# Side-chain swaps in a nanobody designed against MsrA

The target was peptide methionine sulfoxide reductase MsrA from *Maricaulis maris*.

Target sequence: MSDPIWKSRIIPAEQALPGRADALSPTTSHAITGREIKADTPEGMQEIFLGLGCFWGAERLFWETDGVWHTAVGYGGGTTPNPTYQETCSGATGHAELVRVVFDPEMLSLDQVLKIFWEGHDPTQGMRQGNDRGTQYRSAIYATTPEQLVAAHDAAARYQAELDGAGLGTITTEIVKAGPFYYAEDEHQQYLARNPSGYCGIGGTGVVCPIGRHAPT

Starting nanobody, numbered sequentially along the chain: QGQLVESGGGLVQPGGSLRLSCADAGDTFKYRTMAWYRQAPGKERELVARINYFGDAKYADFVKGRFTISRDNAKSTLYLQMNSLKPEDTAMYYCARGGGLMRGPDDYGYWGQGTRVTVSA

All structures and effects described here came from computation rather than experiment.

## Phe29Gly and Leu101Ala

Together, Phe29Gly in CDR1 and Leu101Ala in CDR3 were predicted to improve binding, and this variant became the parent sequence. Leucine had rested against target Ile32, Thr33, Trp63, Val68, Trp69 and His70. Alanine retained only the packing and main-chain hydrogen bond with Trp63, suggesting that a large side chain was unnecessary here. Binder position 29 had no stable contact in either form, and the contacts did not explain the gain.

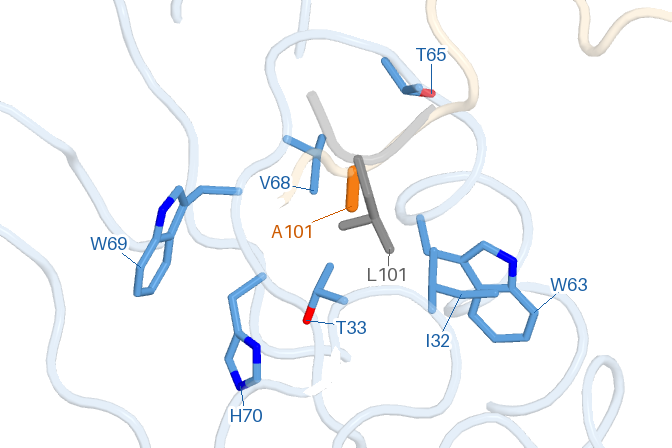
Leu101Ala, with the old side chain in gray, the new in orange and target residues, including Ile32, Trp63, Val68 and Trp69, in blue. These views use one predicted model apiece and draw its polar contacts as dashes; some don't hold up in repeat predictions, and the text doesn't count them.

## Gly98Thr and Ala101Leu

With the CDR3 swaps Gly98Thr and Ala101Leu, predicted affinity fell sharply. The nanobody could no longer be placed reliably on the target. Binder Gly98 had only grazed target Asp66, but since leucine had fitted at position 101 before, the branched threonine may have distorted the loop.

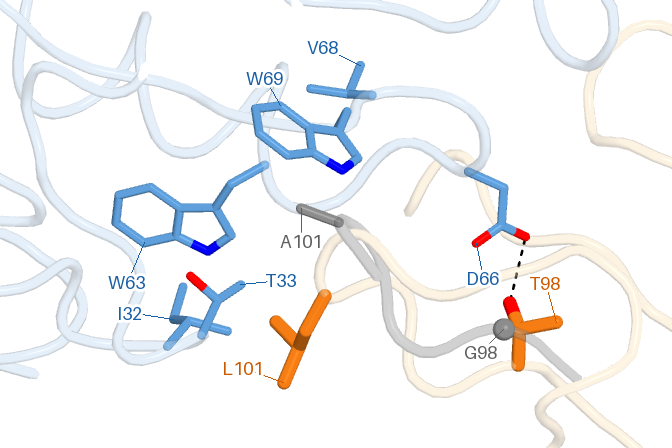
Ala101Leu and Gly98Thr, shown with target Ile32, Thr33, Trp63, Asp66, Val68 and Trp69.

## Asn52Phe and Ala101Leu

Pairing Asn52Phe in CDR2 with Ala101Leu was expected to hurt considerably. Asparagine had hydrogen-bonded to target Gln112 and the backbone of Met107. Phenylalanine, unable to make such bonds, lay against target Leu108 and Gln112, while binder Phe54 lost its hold on Leu108. Leucine regained most of its former contacts, so the disturbed CDR2 was a plausible cause, although neither swap was tested alone.

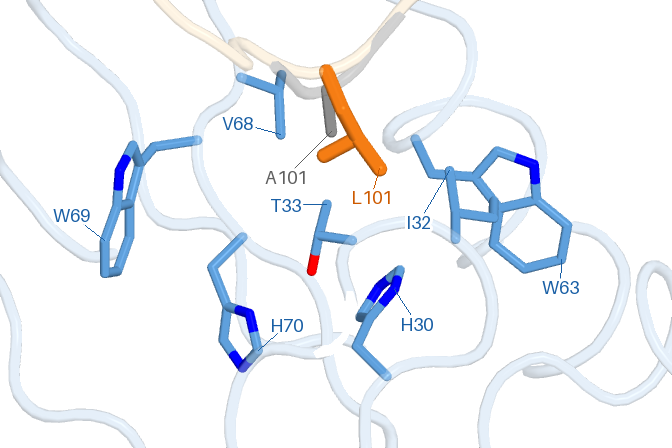
Ala101Leu among target residues including Ile32, Thr33, Trp63, Val68 and Trp69.

## Tyr31Lys and Arg103Leu

When Tyr31Lys in CDR1 was combined with Arg103Leu in CDR3, computed binding went down steeply. Tyrosine had packed against target Thr65 and Ile116 and shared a backbone hydrogen bond with Asp66. Arginine had bonded to the backbone of target Ile32 and leaned on Thr33. The nanobody now adopted a different orientation, with lysine against target Met107 and leucine only brushing the surface, perhaps because both loops had lost an anchor.

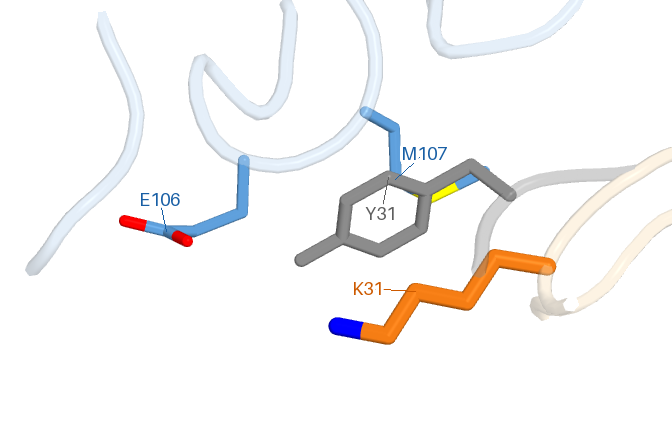
Tyr31Lys near target Glu106 and Met107, with the old binder superimposed on the new pose.

## Gly99Lys and Arg103Pro

Gly99Lys and Arg103Pro, both in CDR3, were predicted to impair binding severely. Lysine, like glycine, scarcely reached target Asp66. Proline gave up arginine's contacts with target Ile32 and Thr33 for a backbone hydrogen bond to Arg35, and binder Ala101 gained contact with target Val68. Removing a glycine while adding a proline may also have restricted the loop unfavorably.

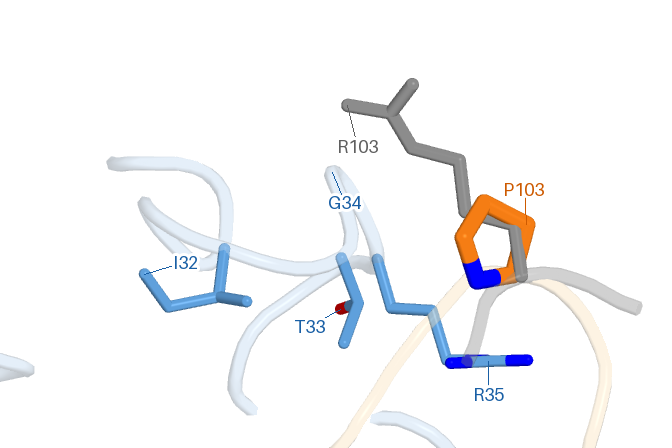
Arg103Pro beside target Ile32, Thr33, Gly34 and Arg35.

## Lys30Tyr and Phe54Met

In the variant carrying Lys30Tyr in CDR1 and Phe54Met in CDR2, predicted affinity fell a long way. No dependable model of the complex emerged. The lysine had been marginal, just reaching target Glu119, whereas the phenylalanine had covered target Leu108 and the helical residues Gln112, Lys115 and Ile116. A flexible methionine may have been a poor substitute for a flat ring on this patch.

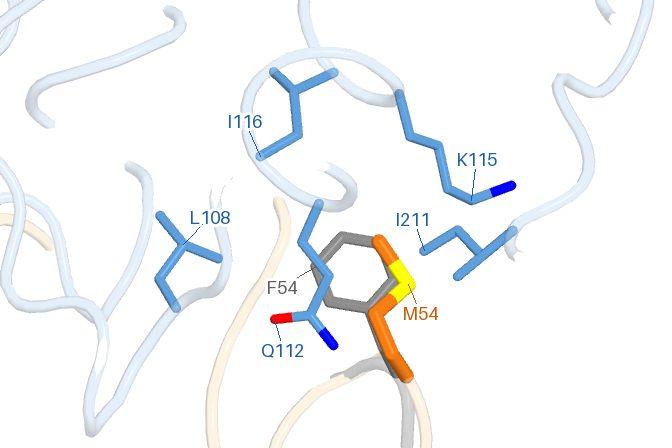
Phe54Met with target Leu108, Gln112, Lys115, Ile116 and Ile211.

## Lys58Asn and Arg103Gln

Lys58Asn in CDR2 and Arg103Gln were jointly expected to hurt a great deal. Lysine had formed a salt bridge with target Glu106 and a hydrogen bond to its backbone, and the shorter, neutral asparagine kept neither. Glutamine lost arginine's grip on target Ile32 and Thr33. New packing by binder Ala101 and Met102 apparently could not replace the long, positively charged side chains.

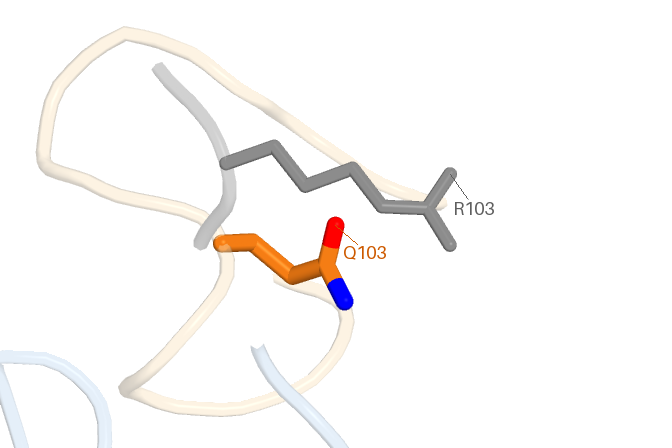
Arg103Gln, with the old binder overlaid on the new pose and no target residue near enough to draw.

## Arg50Tyr and Gly99Ile

After Arg50Tyr in CDR2 and Gly99Ile, computed binding went down markedly. Arginine had lightly touched target Glu106 and Met107, and tyrosine found no lasting partner. Binder position 99 exchanged a glancing contact with target Asp66 for one with Ile32. These small changes explained little, though lost attraction to the glutamate or reduced loop freedom could have contributed.

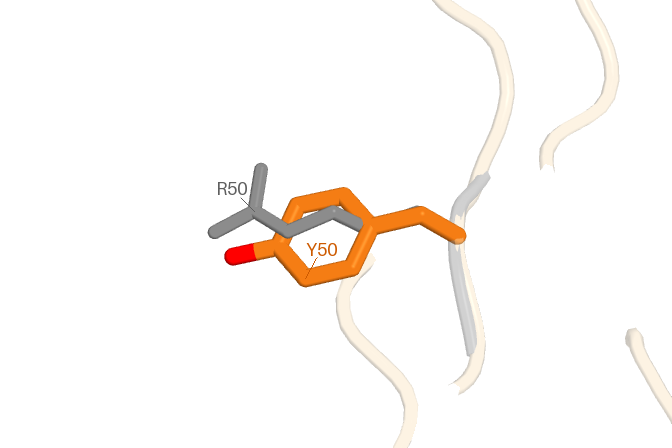
Arg50Tyr, with the old binder laid over the new pose and no target residue within drawing range.

## Tyr31His and Gly98Lys

The combination of Tyr31His and Gly98Lys was predicted to impair binding strongly. Histidine preserved tyrosine's contacts and added a hydrogen bond to target Thr65. Lysine settled against target Asp66, which also gained a bond from binder Thr33. However, the nanobody shifted, breaking the backbone hydrogen bonds from binder Gly100 to target Asp66 and from binder Ala101 to target Trp63. Bulk at position 98 may have pried CDR3 out of place.

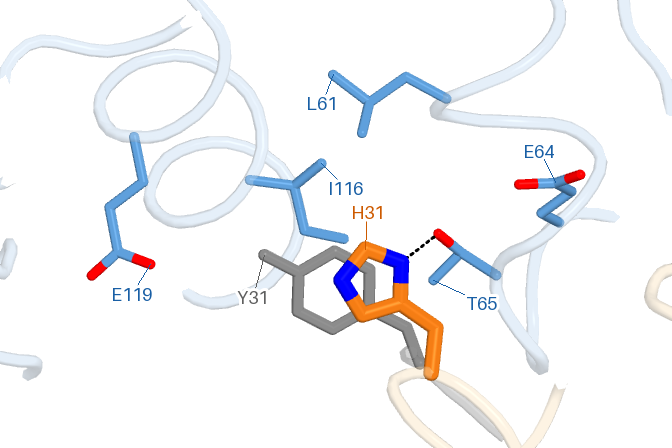
Tyr31His with target Leu61, Glu64, Thr65, Ile116 and Glu119.

## Tyr31Ile and Ala101Gly

With Tyr31Ile and Ala101Gly, predicted affinity fell. Isoleucine maintained the contacts with target Thr65, Asp66 and Ile116, while glycine kept the main-chain bond to target Trp63 but no longer packed against it. Elsewhere, binder Lys30 gained a salt bridge to target Glu64, and binder Met102 reached target His30 and Ile32. Losing the aromatic ring, the alanine methyl group or both seemed to outweigh these additions.

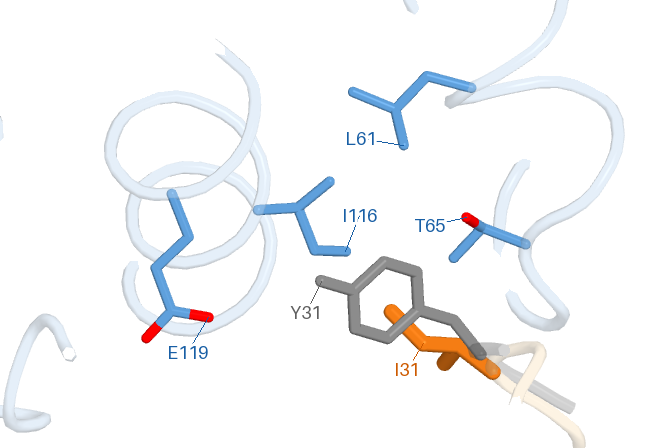
Tyr31Ile alongside target Leu61, Thr65, Ile116 and Glu119.

## Tyr31Gln and Gly98His

Introducing Tyr31Gln with Gly98His was expected to hurt substantially. The polar glutamine made only faint contact where tyrosine had been firmly seated. Histidine hydrogen-bonded to target Asp66 and pressed against it and Met107, and binder Arg32 formed a salt bridge with the same aspartate. Yet binder Gly100 and Ala101 again lost their backbone bonds to the target, reinforcing the inference that a side chain at position 98 disrupted CDR3.

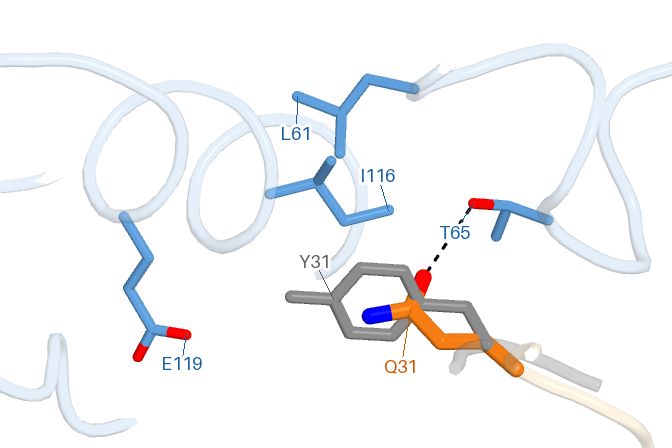
Tyr31Gln, shown with target Leu61, Thr65, Ile116 and Glu119.

## Phe54Trp and Asp56Ile

Following the CDR2 swaps Phe54Trp and Asp56Ile, computed binding went far down. Tryptophan stayed on target Leu108, Gln112 and Ile116 but left Lys115, and the nonpolar isoleucine could not reproduce aspartate's hydrogen bond to Gln112. Binder Asn52 also lost its bonds to target Met107 and Gln112. Either swap could have upset this polar network.

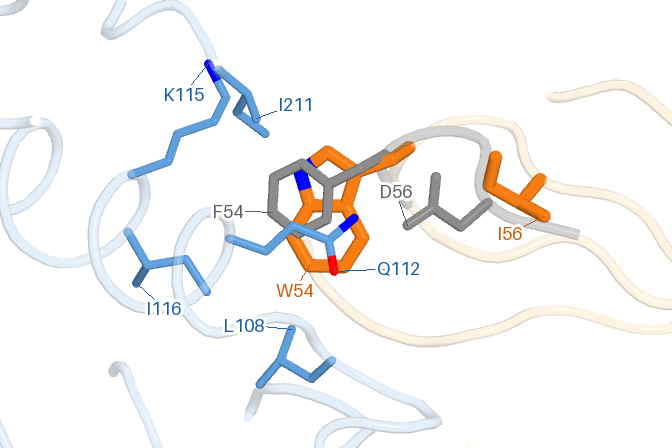
Phe54Trp and Asp56Ile with target Leu108, Gln112, Lys115, Ile116 and Ile211.

## Asp56Ser and Met102Arg

With Asp56Ser in CDR2 and Met102Arg in CDR3, predicted affinity rose, and both swaps joined Phe29Gly and Leu101Ala in the parent sequence. Serine preserved the hydrogen bond to target Gln112 without a negative charge. Arginine kept the backbone bond that methionine had made to target Arg35 and added a salt bridge with Asp66. Both swaps made the nanobody more positive, which may have suited a site containing several acidic residues.

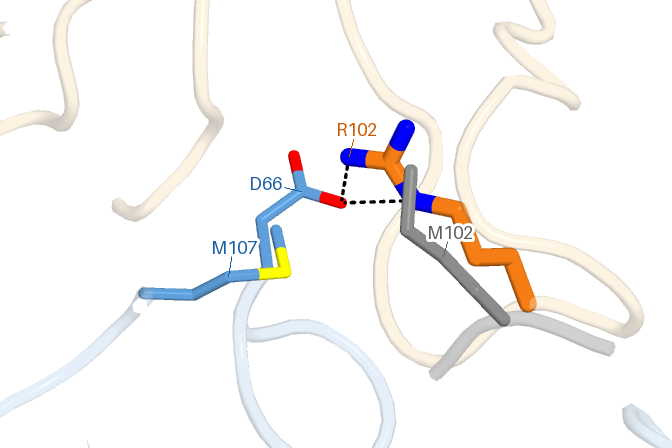
Met102Arg near target Asp66 and Met107.

## Ser56Asp and Asp107Glu

The reversal Ser56Asp, accompanied by Asp107Glu in CDR3, was predicted to impair binding. Aspartate still hydrogen-bonded to target Gln112, and binder position 107 had no persistent contact before or after. The contacts therefore offered no explanation, although restoring a negative charge at the interface may have been costly.

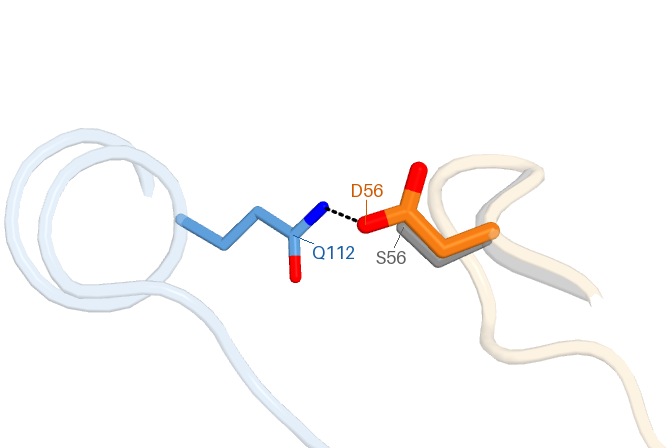
Ser56Asp beside target Gln112.

## Gly99Ser and Asp107Glu

Gly99Ser with Asp107Glu left computed binding essentially unchanged, and the parent sequence was retained. Serine skimmed target Asp66 as glycine had, and glutamate again found no stable partner. Unless these swaps offset each other, both were tolerated, which pointed to Ser56Asp as the likelier liability in the preceding variant.

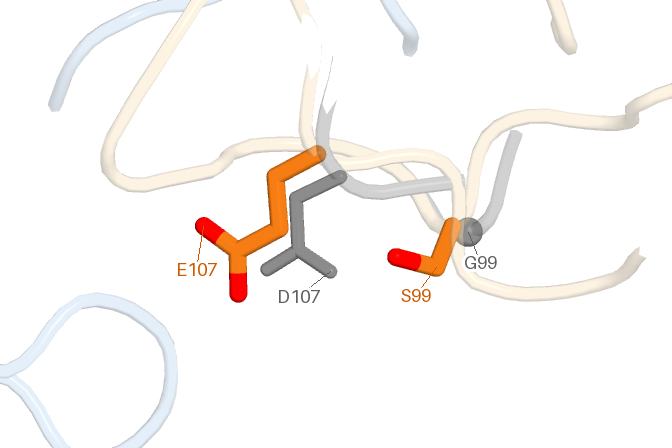
Gly99Ser and Asp107Glu, with no target residue close enough to show.

## Gly104Arg and Gly109Ala

The CDR3 pair Gly104Arg and Gly109Ala was expected to help and was carried forward. Neither position engaged the target steadily before or after, so direct contacts could not account for the result. Replacing the glycines might have steadied the loop, or the added charge might have acted at a distance.

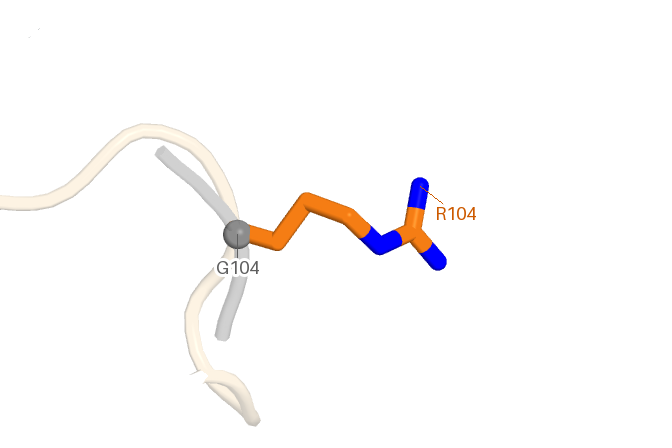
Gly104Arg, with no target residue near enough to appear.

## The resulting design

The best design carried Phe29Gly, Asp56Ser, Leu101Ala, Met102Arg, Gly104Arg and Gly109Ala. Its predicted affinity was far above that of the starting nanobody, and its interface was modelled with confidence.

Final sequence: QGQLVESGGGLVQPGGSLRLSCADAGDTGKYRTMAWYRQAPGKERELVARINYFGSAKYADFVKGRFTISRDNAKSTLYLQMNSLKPEDTAMYYCARGGGARRRPDDYAYWGQGTRVTVSA

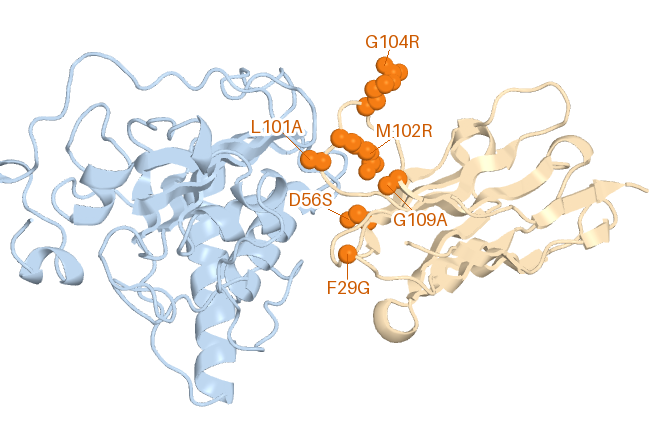
The whole final complex, with the target in pale blue, the binder in pale orange and side chains that differ from the start as orange spheres.

## What the predictions favored

Because swaps came in pairs, preferences at single positions remained inferences. In CDR1, the predictions favored an aromatic Tyr31 against target Leu61, Thr65 and Ile116, with binder Arg32 and Thr33 bonding to target Glu64 and Asp66, respectively. In CDR2, they favored the ring of Phe54 on the patch around target Leu108 and Ile116, flanked by the small, neutral binder residues Asn52 and Ser56, both hydrogen-bonded to target Gln112. Long, basic side chains at binder positions 50 and 58 appeared to suit target Glu106.

In CDR3, the preferred arrangement used small residues, with Gly98, glycine or serine at 99, and the backbones of Gly100 and Ala101 bonded to target Asp66 and Trp63, respectively. Binder Arg102 paired with the charge of target Asp66, and the backbones of binder Arg102 and Arg103 bonded to target Arg35.

The predictions disfavored variants that put bulk at binder positions 98 or 99, replaced Tyr31 or Phe54, made positions 52 or 56 hydrophobic, or removed the charge of Arg50, Lys58 or Arg103. Additional contacts did not rescue variants that had lost the CDR3 backbone bonds to the target.